# Fitting a minibinder to a strand edge and its neighbouring helices

The edge of a β-strand offers backbone hydrogen bonds, but water can supply those too, so a binder must also suit the surrounding side chains. Here those mix greasy, aromatic and charged groups. The target is a metallo-beta-lactamase domain-containing protein from Gammaproteobacteria, and the binder has 90 residues.

Target sequence: MKVTFYGVRGSIPTPGPDTARYGGNTPCVVLESDAGQKLILDAGTGLRLASNEFENYNDTIHLLLSHHHWDHVQGFPFFAPIFNKGTNLTIYPGNTTLNHDTAILDQMSKSYFPVKFHQLPSTITIKKTNFSVDDGIEIGDFIIQAMDMNHPDGGSAYRILCDNQILVYATDNELVAPVSHNVHSIMQWTEFCKNADLLIHDAQYLDNEMTQKFGWGHSSVSETLNLAHNANVKMLSLFSHDPSRSDEQIDDLTAKILKTNPSFSFFFAKEGQSLTLRG

Starting binder: LELKLPDGLTVTASSPLSLSDSDGDGVAVQVAKVSNAKNPKALYELAEEIAEELSSDSDFDDDSDLEVTITNSDDGDDDNGDMDLKVVKR

Here is the predicted structure of the unmutated complex.
Amino acid sequence: MKVTFYGVRGSIPTPGPDTARYGGNTPCVVLESDAGQKLILDAGTGLRLASNEFENYNDTIHLLLSHHHWDHVQGFPFFAPIFNKGTNLTIYPGNTTLNHDTAILDQMSKSYFPVKFHQLPSTITIKKTNFSVDDGIEIGDFIIQAMDMNHPDGGSAYRILCDNQILVYATDNELVAPVSHNVHSIMQWTEFCKNADLLIHDAQYLDNEMTQKFGWGHSSVSETLNLAHNANVKMLSLFSHDPSRSDEQIDDLTAKILKTNPSFSFFFAKEGQSLTLRG
Amino acid sequence: LELKLPDGLTVTASSPLSLSDSDGDGVAVQVAKVSNAKNPKALYELAEEIAEELSSDSDFDDDSDLEVTITNSDDGDDDNGDMDLKVVKR
């Protein structure tokens, strides 16, 4: 299974010289099976860059959303395949408390974008699927389980089995959350992430920031490192970088973490990075 | 089936189809043409109403999947919000 990061920045796009190495595009990750089937995770501004992977792609495009905040849907109007009549796109909304299953299309209206959703030549399906933690649902070569995120307005984290490899995608998750959105305990998150070949998890904050950031729906780097250790993951991708986090700060954090000799491989997610998971 | 909407939407629907998948599970399908469907939320709310009407004739639970397929109508002018709507309840 191949994994490509098109957007790794949390909350808002952060273009600039201080963010150019890791990237300023908001979340988008593309998975590819060994058979060449693709799955898109989120539609942040990185989705515009992912358009090139679909130039000669003839299957249904599957788009799996964590939730419907701007940074996870804002790239959709610039996803080139939606302007092709032959495109079939299935969108799987995140399990949110506000029932905004059409939010990704709603932005293509009024003052926000000149092309309206009803002018798109592509065939778009919104599929409200009842994912669970227990039963895998098949989407192409991918078997998908979901768990509700600890995030304002909710959303979905995904456990994905493909090519005998396990990927967990848990963006915008607050591992130690206030009661307002503490849907799952740290023990339940540890079980959901158990034995992942790759864990992609929110690590937007530092420990010294958490007092001011409590209840905003994100985790600290330290909390995410502890999750990866306790879940026995092979590799951790630290994801959803804070808008103020510079490339130099990420490099300094990487060096600091390496000195602790973690039990797993890790990296801060980098825009344009591609890796192949192997059993 | 004809659906009357208070907000000026015009819906022309075929007769609903009740089908079985390969496992014998019930699948209900409704196809409709919708005019003035310029708001995605309103169109999806219509699809939910259609799904509820399909469910009243069948034993679907709240765990049932809802698929809403949205396609431009095959006319040359899309500015009127003319859409083909397919609602599938599984």

At the start, binder strand 5 pairs with the target backbone at I124, I126 and K128, while binder helix 1 lies across target D101, T102, L105, D106 and F117. Every structure and binding outcome here is computed, not measured. Each variant is compared with the parent sequence, meaning the best design so far.

## P40→T

Which should bind more strongly, the P40→T variant or the parent sequence? The prediction favors the parent sequence, which is kept.

Binder P40, in helix 1, rests against target L105, D106 and F117. With threonine, the binder has no reliable placement. Proline's rigid, nonpolar ring may suit this largely greasy patch better than a polar side chain does.

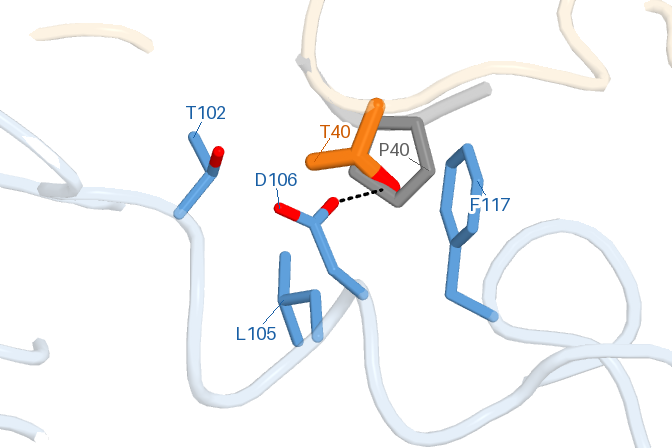
P40→T, with the old side chain gray, the new one orange and target T102, L105, D106 and F117 blue. The close-ups each come from a single predicted structure, whose polar contacts are dashed; some don't hold up in repeat predictions, and the text doesn't count them.

## I70→F

Would one expect I70→F to weaken binding? No, predicted binding improves greatly, and this variant becomes the parent sequence.

Both residues make strand 5's backbone hydrogen bond to target I124, but phenylalanine also reaches target L105 and F117, probably burying more hydrophobic surface. Elsewhere, binder M83 meets target F117, the binder's K41 backbone bonds to target D106, and binder D74 forms a salt bridge with target K85. Hydrogen bonds to target N130 are lost.

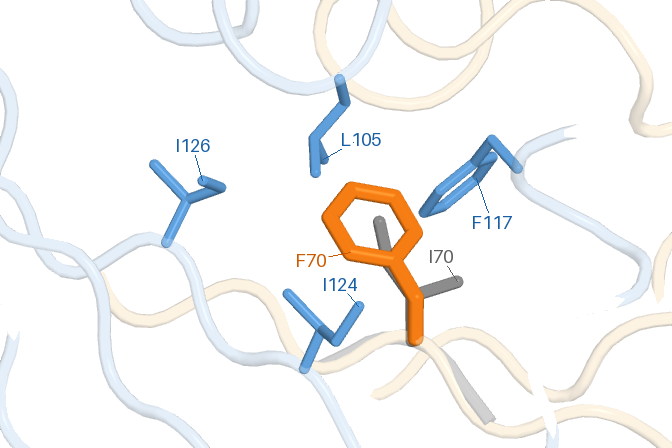
I70→F with target L105, F117, I124 and I126.

## E67→R

How does E67→R change affinity? It is predicted to lower it sharply, so glutamate stays.

Binder E67, on strand 5, lies against target K127 and forms a salt bridge with it. The arginine variant settles into no dependable complex. A plausible cause is that a bulky, positive side chain now faces a positive lysine.

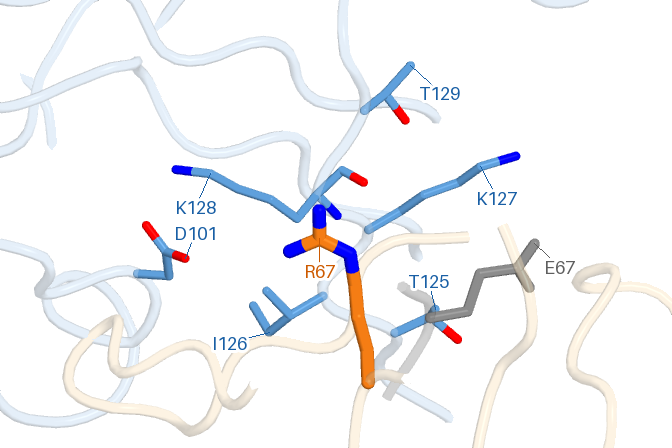
E67→R, overlaid on the parent's pose, with target T125, I126, K127 and K128.

## S64→G

What does a simple mutation like S64→G do to affinity? It leaves predicted affinity about the same, and the parent sequence stands.

Neither serine nor the more flexible glycine makes steady contact with the target from this binder loop. The salt bridge from binder D74 to target K85 disappears, which suggests it contributes little.

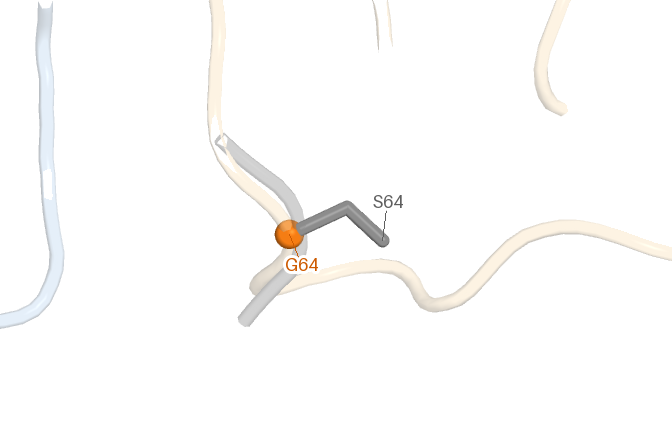
S64→G, with no target residue near enough to draw.

## L66→A and E67→H

Which binds more strongly, the parent sequence or a variant with L66→A and E67→H? The parent sequence does, by a wide predicted margin, and both mutations are dropped.

Binder L66 pairs its backbone with target K128, beside the salt bridge to target K127. The variant cannot be placed with confidence. Alanine may support strand 5 less well, and histidine may fit poorly beside the lysine, but their effects cannot be separated.

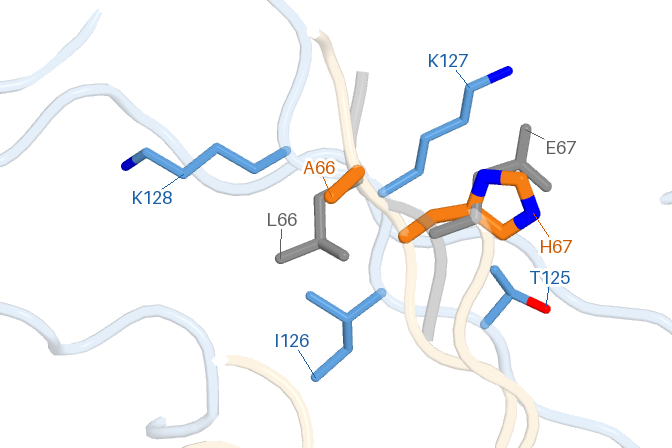
L66→A and E67→H with target T125, I126, K127 and K128.

## P40→D

Should we anticipate weaker binding from P40→D? Yes, much weaker binding is predicted, so proline remains.

Aspartate still touches target F117 and adds a hydrogen bond to target H118, but gives up target L105 and D106. Neighbouring binder K38 and K41 also lose contacts. As with threonine, a polar group seems ill suited here, and shielding a charge from water is especially costly.

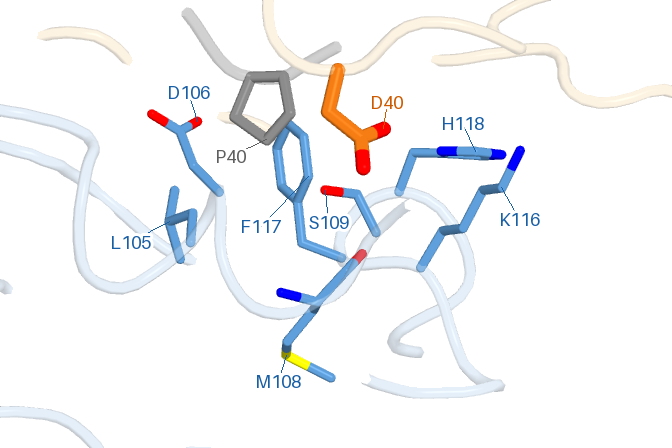
P40→D with target L105, D106, F117, H118 and their neighbours.

## D65→E

How does affinity respond to D65→E? It is computed to stay about level, and the mutation is not carried forward.

This binder loop residue keeps its charge and its contact with target T129. The longer glutamate adds a hydrogen bond to the backbone of target N130, and binder E67 meets target T125, while the bridge to target K85 goes. These exchanges apparently amount to little.

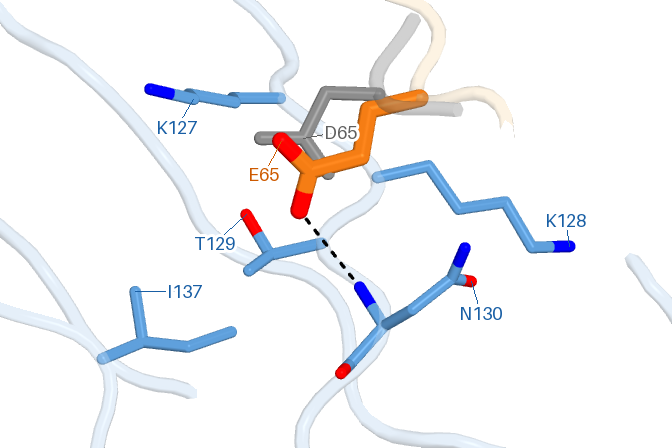
D65→E with target K127, K128, T129, N130 and I137.

## T69→W and F70→W

What do T69→W and F70→W together do to affinity? They reduce it severely in the prediction, and neither is kept.

In the parent sequence, binder T69 hydrogen-bonds to target T125, and binder F70 nestles against target L105 and F117. With adjacent tryptophans, no convincing complex emerges. Their bulk may disrupt the strand pairing, though either mutation could be responsible.

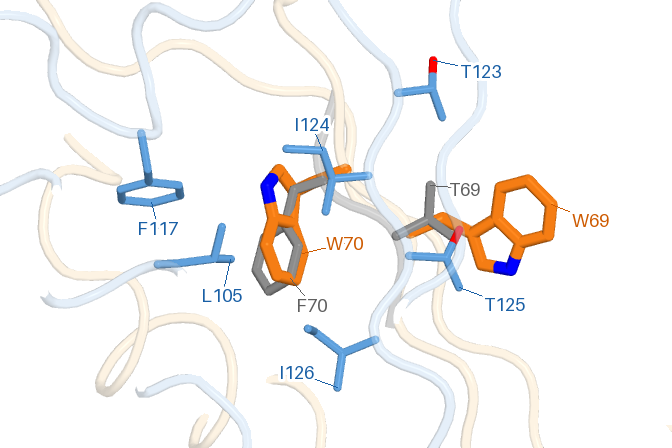
T69→W and F70→W with target L105, F117 and T123 through I126.

## A32→L and S64→G

Set A32→L with S64→G against the parent sequence: which binds more strongly? The variant is predicted to, and it becomes the parent sequence.

Neither binder position, 32 in strand 4 or 64 in a loop, steadily touches the target before or after, so contacts do not explain the gain. S64→G alone makes little difference, which points to the leucine or to the combination.

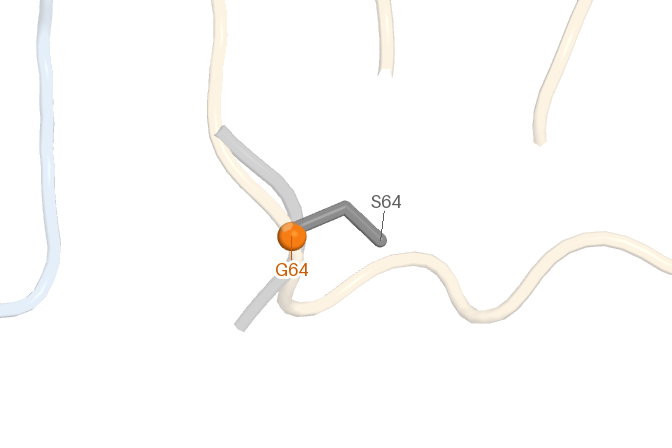
S64→G, with no target residue close enough to show.

## Y44→R and G81→T

Would one expect Y44→R with G81→T to bind less well? Yes, modelled binding is far weaker, and the parent sequence is retained.

Binder Y44, in helix 1, hydrogen-bonds to target D101 and lies against target D101, T102 and I126. Arginine keeps only T102 of these and bonds to target N99 instead. In a binder loop, T81 contacts target H118 more fully than glycine does. Losing the ring's nonpolar surface may matter, but neither mutation is tested alone.

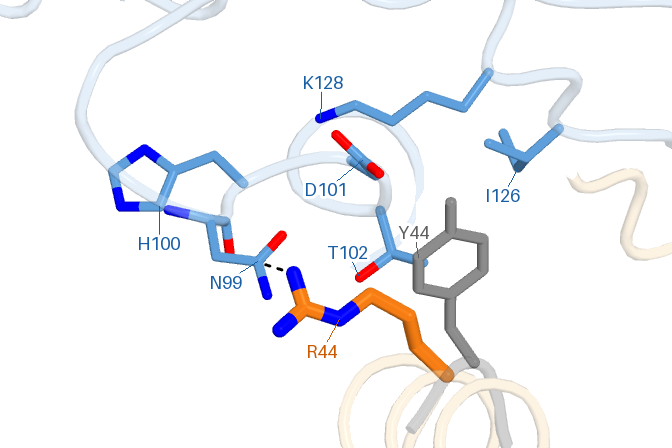
Y44→R with target N99 through T102, I126 and K128.

## Y44→Q and D79→T

How do Y44→Q and D79→T change affinity? They are expected to lower it, so both are left behind.

Of tyrosine's partners, glutamine retains only target T102. Binder D79, which in the current parent sequence hydrogen-bonds to target H118 from a loop, becomes a threonine with no lasting contact. Either loss could contribute.

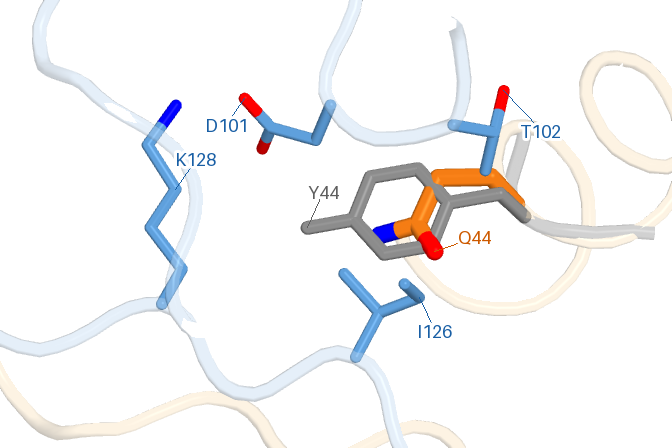
Y44→Q with target D101, T102, I126 and K128.

## E67→A and D79→Q

What happens to affinity with E67→A and D79→Q? Predicted affinity hardly moves, and the parent sequence stays.

Binder A67 still touches target K127 but cannot form the salt bridge. Binder Q79 gives up the bond to target H118 and only grazes target Q119. Unless the mutations offset each other, neither interaction is essential. The E67→R result therefore probably reflects what arginine introduces more than what it removes.

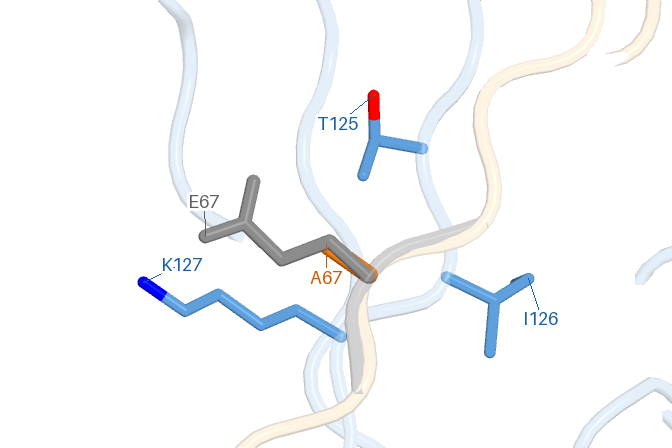
E67→A with target T125, I126 and K127.

## F60→I and D78→N

Which holds the target more tightly, the parent sequence or a variant with F60→I and D78→N? The prediction favors the variant, which becomes the parent sequence.

Both positions lie in binder loops. Position 60 makes no steady target contact with either side chain. Nor does D78, but N78 hydrogen-bonds to the backbone of target H118, and the binder's D77 backbone gains a bond to target Q119. Asparagine can donate a hydrogen bond where aspartate cannot, which may explain the gain, although F60→I could share the credit.

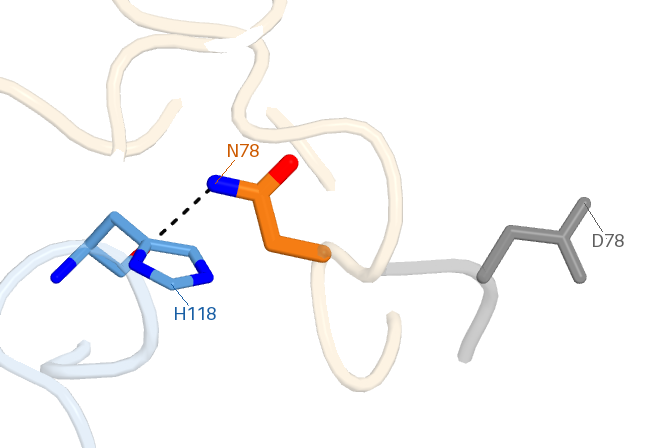
D78→N beside target H118, with the old binder overlaid on the new pose.

## K38→E and Y44→L

Should K38→E with Y44→L weaken binding? No, comparable binding is predicted, and the parent sequence is unchanged.

Binder E38 keeps its loop's contact with target H118 and adds a salt bridge to target K116. Binder L44 still covers target D101 and T102 but loses the hydrogen bond and the contact with target I126. Binder E48 gains a bridge to target K128. Leucine may be an adequate nonpolar substitute, or the new bridges may mask a loss.

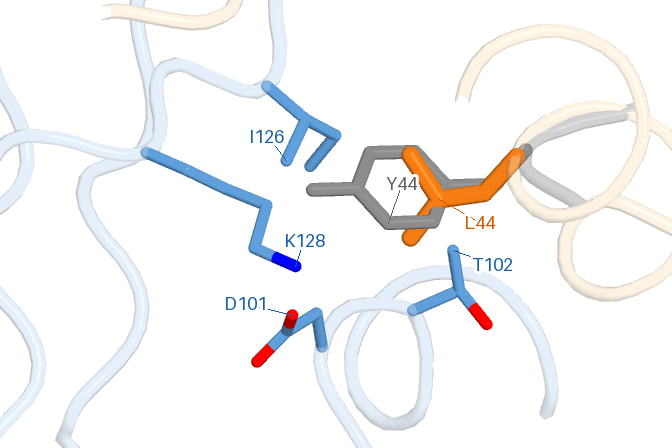
Y44→L with target D101, T102, I126 and K128.

## L43→R

How does L43→R affect affinity? It is predicted to lower it greatly, so leucine stays.

Binder L43, in helix 1, leans on target F117. With arginine, no trustworthy bound arrangement is found. A long, charged side chain probably disrupts this hydrophobic contact or the helix's own packing.

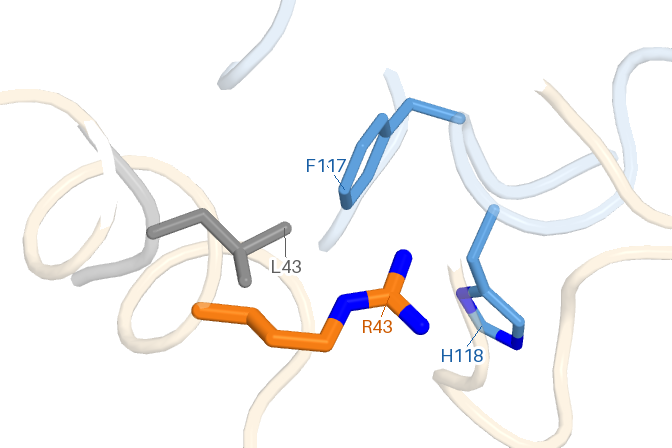
L43→R, overlaid on the parent's pose, with target F117 and H118.

## A32→L, F60→I, S64→G, I70→F and D78→N together

The best design carries these five mutations. Its interface is modelled with confidence, and its predicted binding is far better than the starting binder's.

Final binder: LELKLPDGLTVTASSPLSLSDSDGDGVAVQVLKVSNAKNPKALYELAEEIAEELSSDSDIDDDGDLEVTFTNSDDGDNDNGDMDLKVVKR

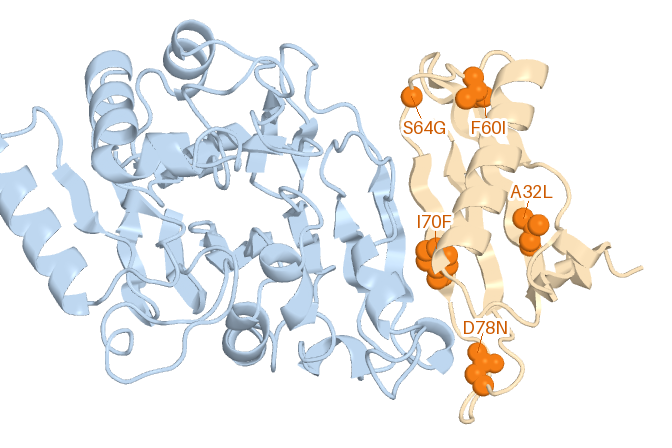
The final complex, with the target pale blue, the binder pale orange and side chains that differ from the start as orange spheres.

The predictions favor a binder that pairs its backbone at positions 66, 68 and 70 with the target strand and covers target L105 and F117 with nonpolar side chains. Phenylalanine at binder position 70 gives the clearest gain, supported by proline at 40 and leucine at 43. Tyrosine suits position 44, where leucine is tolerated alongside K38→E.

Around that core, the favored design has binder T69 bonding to target T125 and binder N78 bonding to the backbone of target H118. Glutamate suits binder position 67, though its salt bridge appears dispensable. The predictions argue against polar residues at binder position 40, arginine at 43 or 67, and paired tryptophans at 69 and 70. They also disfavor arginine or glutamine at 44 and the L66→A, E67→H pair, though those substitutions are seen only in combination.